# Mutations at the interface between a nanobody and a Bacillota HTH cro/C1-type domain-containing protein

Target sequence: MSTHPFRIIKPEAGGVGLKTRKLELGTKNLVGARVTQARLARGMKQIELLAQLQLSGVDLSVPALSLLEGQKRPVTDKELCALADALHVSVDWLLGR

Starting nanobody (VHH) sequence: QVQLQESGGGLVQPGGSLRLSCAASGDIPDNALVGWYRQAPGHQRELVAVKLRTGRTLYTESVKGRFTISRDNARKMVYLQMNSLKPEDTAVYYCNAQYRRGGSIGGPKYDYWGQGTQVTVSS

The two are predicted to dock like this:
């Protein structure tokens, strides 16, 4: 059980009809939903997270971070570590372990 | 250590302009993350503009098209040009510089802030 029962949720496993499936998470990474959760829990806008990633040498565009959070692009190991540092969570937590 | 000192704040009418300056003492890498944040009473400090290590700039949505961040490394200055000011822009504005030393992710992080300069946009 995740710490967030996607209240914002639109849930997906039991979500509404066809249109909401276009908003469902993709399958190209394991961490995007938790990245969103941790960012919002800290009150961070995406641009604030992008700025913090720069401190670890990770340069993402706004669209790229949106795709990452939507799980619609892969995440590299360097990106994963930078995300954990910027959001003050462990890599294991981001991976759901 | 590094000190940052803001100047250029003040009282201005809606629609007016101000230019904030931030003077840095000490060595800050040319590729440091430099930016401006603001805090209004009762609100969390928020990012306004940042110049990324790559030279790209990011702005919070409410200031896009009105504010421009720039940096003069030779003079150790960071600027924020603020045009078309609105009452909602009233806040204390802070200059910030952040960077890491070392060659790995997770190396020591340095985070310097100025004392802030008040900007008041009064209708």
């Amino acid at each position: 059980m995740s710490t967030h029962p996607f209240r914002i949720i639109k849930p997906e496993a039991g979500g509404v009809g066809l249109k909401t499936r276009k908003l469902e998470l993709g399958t190209k990474n394991l961490v995007g939903a938790r990245v969103t959760q941790a960012r919002l829990a800290r009150g961070m806008k995406q641009i604030e997270l992008l700025a913090q990633l720069q401190l670890s040498g990770v340069d993402l565009s706004v669209p790229a971070l949106s795709l990452l959070e939507g799980q619609k692009r892969p995440v590299t190991d360097k990106e994963l570590c930078a995300l954990a540092d910027a959001l003050h969570v462990s890599v294991d937590w981001l991976l759901g372990r | 250590q590094v000190q940052l000192q803001e100047s250029g704040g003040g009282l201005v009418q809606p629609g007016g302009s101000l230019r904030l300056s931030c003077a840095a003492s000490g060595d800050i890498p040319d590729n440091a993350l430099v930016g401006w944040y603001r805090q209004a009473p009762g609100h969390q400090r928020e990012l306004v503009a940042v110049k990324l290590r790559t030279g790209r700039t990011l702005y919070t949505e409410s200031v896009k098209g009105r504010f421009t961040i720039s940096r003069d490394n030779a003079r150790k200055m960071v600027y924020l040009q603020m045009n078309s000011l609105k009452p909602e822009d009233t806040a204390v504005y802070y200059c910030n510089a952040q960077y890491r030393r070392g060659g790995s992710i997770g190396g020591p992080k340095y985070d310097y802030w100025g004392q802030g300069t008040q900007v008041t946009v009064s209708s």

The target is an HTH cro/C1-type domain-containing protein from Bacillota. Its site centres on a helix bearing nonpolar I47, L50, A51 and L55 alongside polar Q52 and Q54, with charged K45, E48, D59 and D85 nearby. The nanobody meets it with all three CDRs and part of the framework. Residues are numbered sequentially along each chain, not by an antibody scheme.

All structures and changes in binding described here are computed, not measured. Each mutant is built on and compared with the baseline, the best design so far, and its mutations carry forward only if computed binding goes up.

## 1. L58→H

With L58→H in CDR2, computed binding goes down sharply. The leucine grazes target I47 and L50, whereas histidine grazes only I47 and is probably too polar for this patch. Elsewhere, the binder loses its salt bridge to target K45 and backbone hydrogen bonds to target E48 and Q54.

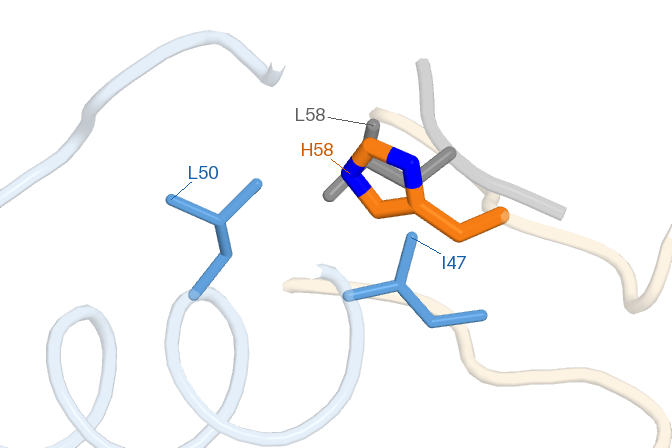
L58→H, with the old side chain in gray, the new one in orange, and target I47 and L50 in blue. In every panel, a dashed line is a polar contact in that particular model; only those that persist from model to model count as bonds in the text.

## 2. I105→K

The CDR3 mutation I105→K leaves computed binding about level. Isoleucine rests against target S56, K78 and C81, while lysine finds no lasting partner, so this packing appears dispensable.

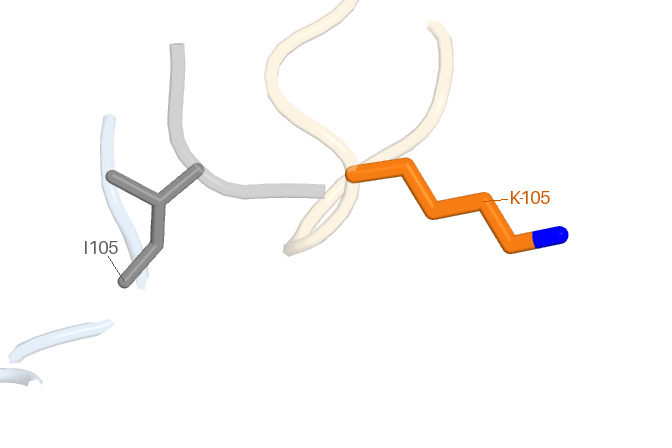
I105→K, with the old binder laid onto the new pose and no target residue near enough to draw.

## 3. R56→G and K109→R

Pairing R56→G in CDR2 with K109→R in CDR3 hardly moves computed binding. Glycine gives up the salt bridge to target D59 and a hydrogen bond to the backbone of target L60. Binder position 109 trades packing against target L55 for a salt bridge to target D85. The gain may offset the loss, or neither may matter much.

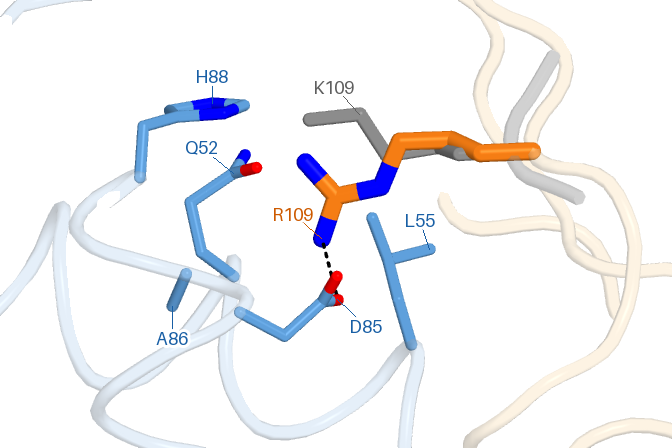
K109→R near target Q52, L55 and D85, with the old binder laid onto the new pose.

## 4. R100→Y

Computed binding holds roughly steady with R100→Y in CDR3. Tyrosine still lies against target L55 but lacks the arginine's hydrogen bond to that residue's backbone, and binder I105 leaves target K78 and C81. The retained packing may be enough here.

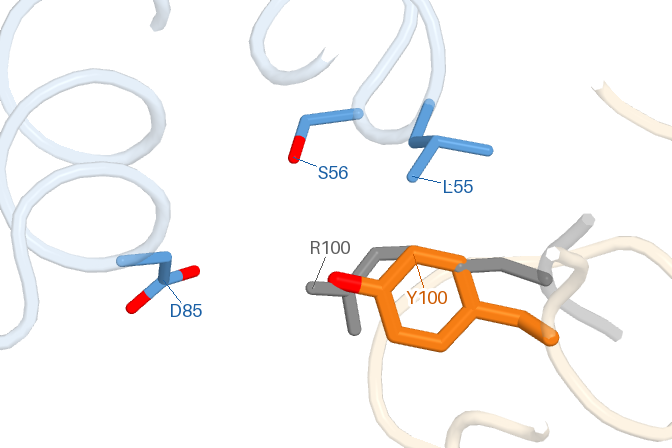
R100→Y beside target L55, S56 and D85.

## 5. Y59→F and Q98→Y

Together, Y59→F in CDR2 and Q98→Y in CDR3 send computed binding far down. Either ring at binder position 59 only brushes target I47. Y98 keeps the glutamine's contact with target L55 and adds target Q52, but binder R100 and K109 come off L55, and binder R53 loses a backbone hydrogen bond to target Q54. The new ring may crowd its neighbours, though this mutant cannot separate the mutations.

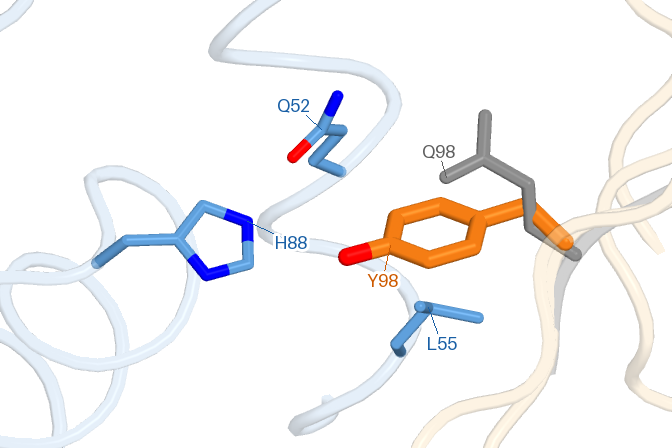
Q98→Y near target Q52, L55 and H88, with the old binder laid onto the new pose.

## 6. L33→Y, R56→M and Q98→L

Computed binding drops steeply when L33→Y in CDR1 joins R56→M and Q98→L. In the baseline, binder L33 covers target A51 and L55, binder R56 pairs with target D59, and binder Q98 meets target L55. The mutant cannot be placed reliably, so contacts do not reveal which mutation is responsible.

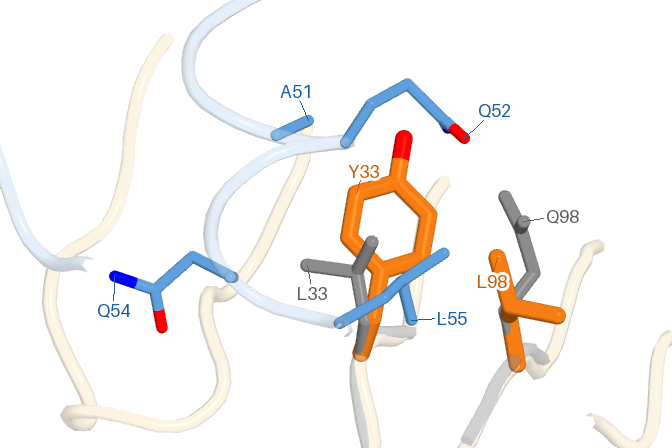
L33→Y and Q98→L laid onto the baseline pose, near target A51, Q52, Q54 and L55.

## 7. R56→H and L58→W

With R56→H and L58→W, computed binding goes down. Histidine exchanges the arginine's bonds to target D59 and L60 for packing against target I47 and V62, and tryptophan leans on I47, which leucine only grazed. The pose shifts: CDR1 gains hydrogen bonds to target Q54 and L55, while the framework loses contacts with target K45, I47 and E48. The rings may be displacing the framework.

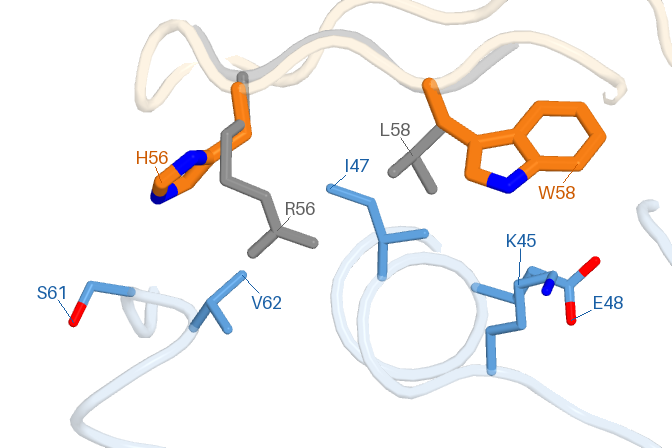
R56→H and L58→W near target K45, I47, E48 and V62, with the old binder laid onto the new pose.

## 8. L58→I

Computed binding goes up with L58→I, and this mutant becomes the baseline. Where leucine skimmed the surface, isoleucine nestles against target I47, L50 and A51, suggesting that its branching fits the nonpolar patch better in this pose. Binder R56 gains contacts with target Q54, D59 and S61, although binder R53 and T60 lose hydrogen bonds to target Q54 and K45, respectively.

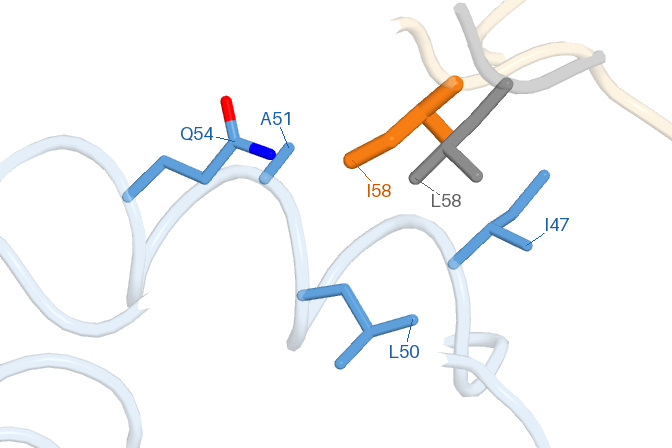
L58→I beside target I47, L50, A51 and Q54.

## 9. R100→M

R100→M brings computed binding down. Methionine retains the arginine's packing against target L55 and adds target S56, but the pose shifts and binder R56 loses its newly gained contacts with target Q54, D59 and S61. The cost may therefore arise away from the mutation.

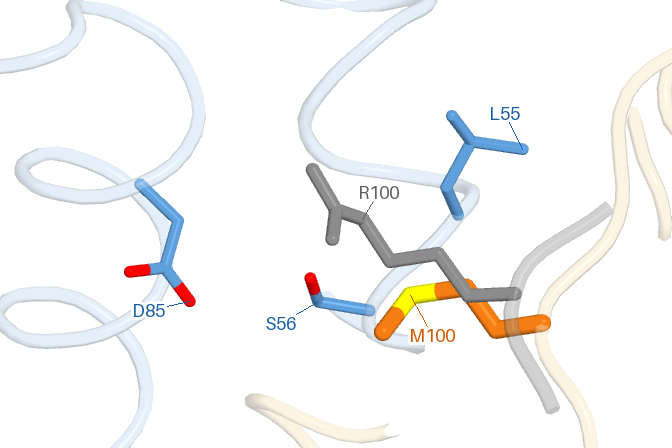
R100→M beside target L55, S56 and D85.

## 10. I105→L

After I105→L, computed binding is essentially unchanged. Packing moves from target K78 and C81 to target S56, C81 and A82, apparently an even trade between similar side chains.

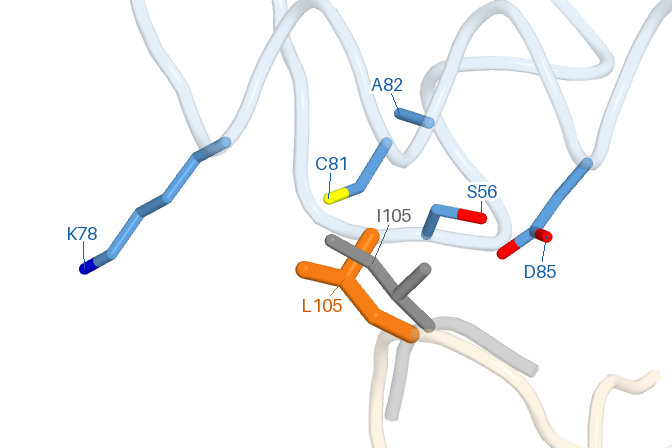
I105→L among target S56, K78, C81, A82 and D85.

## 11. Q98→D and I105→Q

Combining Q98→D with I105→Q drives computed binding far down, and no dependable pose emerges. In the baseline, binder Q98 hydrogen-bonds to target Q52 and lies against target L55, while binder I105 meets target K78 and C81. Since position 105 tolerates other changes, suspicion falls on the shorter, charged aspartate, but it is not tested alone.

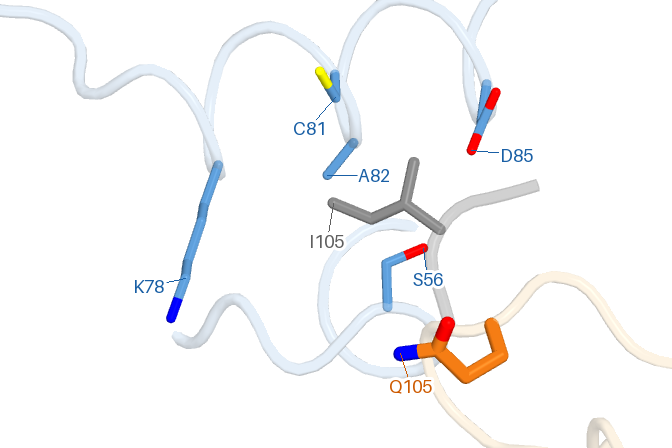
I105→Q laid onto the baseline pose, near target S56, K78 and C81.

## 12. L33→V

Computed binding goes down with L33→V. Leucine spans target A51 and L55, whereas valine, perhaps too short, reaches only L55. CDR2 also readjusts: binder L52 and R53 gain contacts with target A51 and Q54, while binder R56 loses contacts with target Q54, D59 and S61.

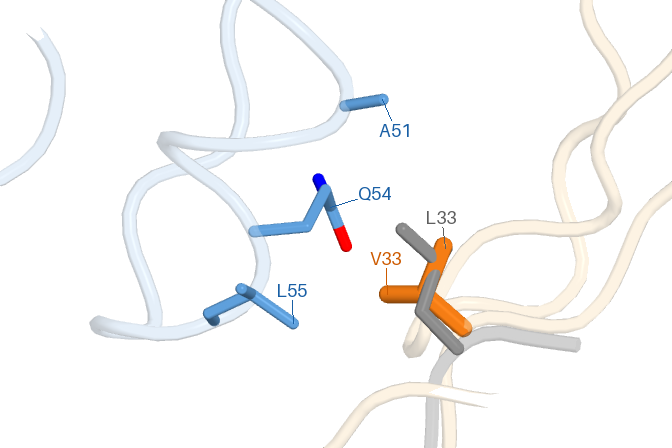
L33→V beside target A51, Q54 and L55.

## 13. Y59→F and R100→Y

The pair Y59→F and R100→Y lowers computed binding. Position 59 still brushes target I47 and position 100 still meets target L55, so local contacts offer little explanation. Farther off, binder I58 gains target Q54, but binder I105 leaves target K78 and binder G106 loses its backbone hydrogen bond to target D85.

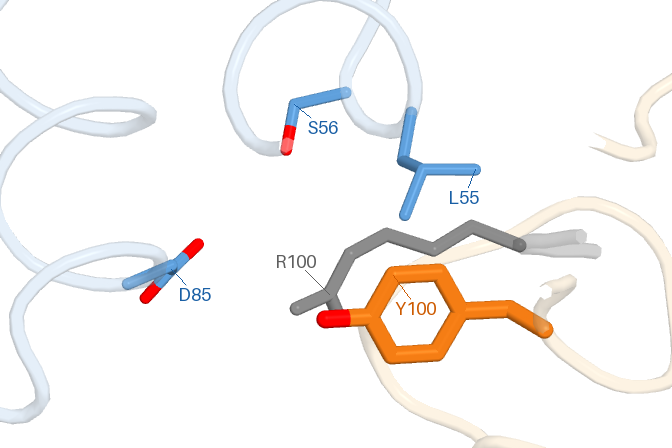
R100→Y near target L55, S56 and D85.

## 14. Q98→Y

On its own, Q98→Y takes computed binding sharply down. Glutamine offered a hydrogen bond to target Q52 and packing against target L55; with tyrosine, the pose is too uncertain to assign contacts. Every mutant that replaces Q98 fares much worse, suggesting a need for its slim, neutral amide.

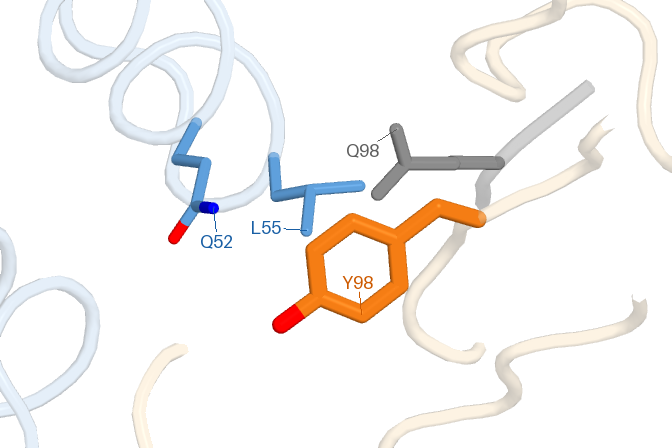
Q98→Y beside target Q52 and L55.

## 15. L33→I and G106→T

With L33→I and the CDR3 mutation G106→T, computed binding goes up, and both enter the baseline. Position 33 moves from target A51 and L55 to target Q54 and L55. Threonine loses the glycine's backbone hydrogen bond to target D85 without forming a stable replacement. As the pose shifts, binder L52 and R53 gain contacts with target A51 and Q54, and binder R56 sheds some of its own. A similar CDR2 rearrangement accompanies the decline with L33→V, so the contacts do not clearly explain the gain, and neither mutation can take sole credit.

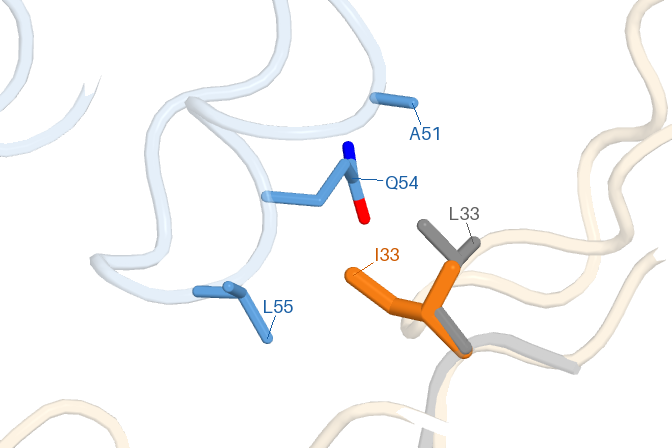
L33→I near target A51, Q54 and L55, with the old binder laid onto the new pose.

## 16. G55→L

Computed binding falls a long way with G55→L in CDR2. Neither residue holds a contact with the target, yet binder R100 loses the hydrogen bond to target S56 and salt bridge to target D85 that it makes in this baseline. The cause seems indirect, perhaps a loop strained by the loss of flexible glycine.

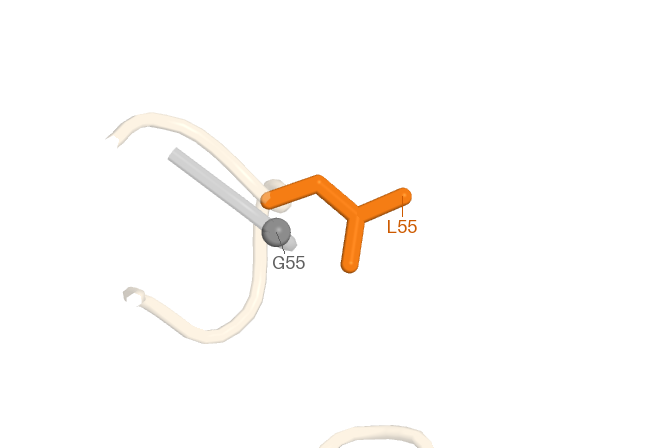
G55→L, with no target residue near enough to draw.

## 17. L52→H, G55→L and I58→L

The CDR2 mutations L52→H, G55→L and I58→L together raise computed binding, and all are kept. In a shifted pose, histidine retains the leucine's contact with target Q54 but releases target A51, which binder I33 and V50 now cover. Binder L55, unlike glycine, lies against target Q54, G57 and D59. Binder L58 reaches target I47, L50 and A51, where the baseline isoleucine had come to meet only I47. The backbone hydrogen bond to target Q54 passes from binder R53 to R56, and that to target E48 is lost.

Leucine is the poorer choice at both 55 and 58 in the earlier single mutants, so its value appears to depend on the surrounding residues and pose.

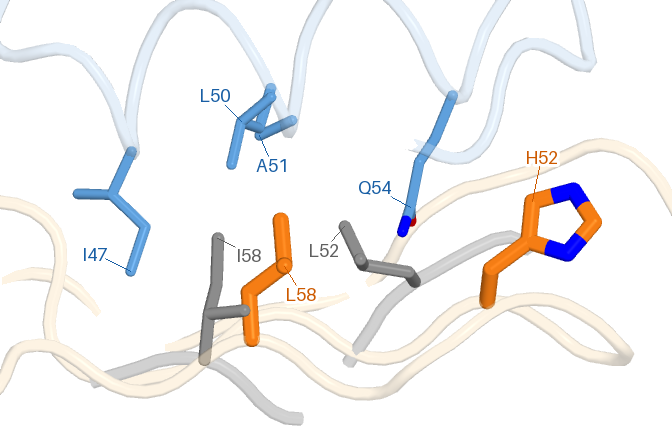
I58→L and L52→H beside target I47, L50, A51 and Q54.

## The final design and what the target favors

Mutant 17 is the best design overall, with computed binding far above the start. It carries L33→I, L52→H, G55→L and G106→T, with position 58 back at leucine, and its predicted interface is confident.

Final sequence: QVQLQESGGGLVQPGGSLRLSCAASGDIPDNAIVGWYRQAPGHQRELVAVKHRTLRTLYTESVKGRFTISRDNARKMVYLQMNSLKPEDTAVYYCNAQYRRGGSITGPKYDYWGQGTQVTVSS

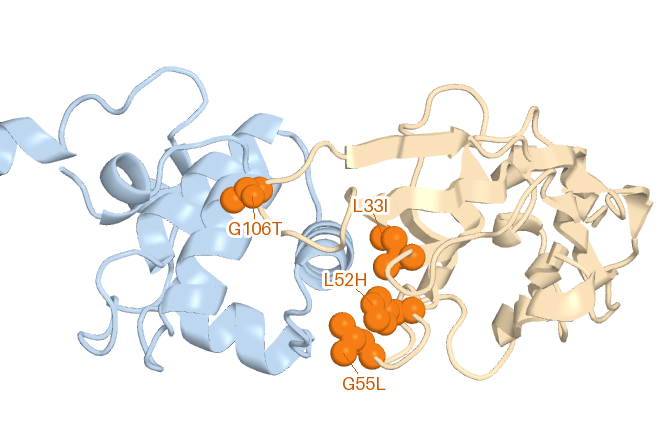
The final complex, with the target in pale blue, the binder in pale orange, and side chains that differ from the start as orange spheres.

The predictions favor aliphatic side chains over the target's nonpolar helix: leucine or isoleucine at binder position 33 for target A51 and L55, and at binder position 58 for target I47, L50 and A51, supported by binder L47 and V50. They also favor glutamine at binder position 98, meeting target Q52 and L55. Around this core, the final design pairs binder E46 with target K45 and binder R56 with target D59, although the latter pairing is not shown to be essential. Binder H52 and L55 cover target Q54 and are favored as a set with binder L58, while position 105 tolerates lysine or leucine.

The predictions disfavor replacing binder Q98, shortening position 33 to valine, placing histidine at 58 or methionine at 100, introducing rings at 56 and 58 together, and making G55→L alone.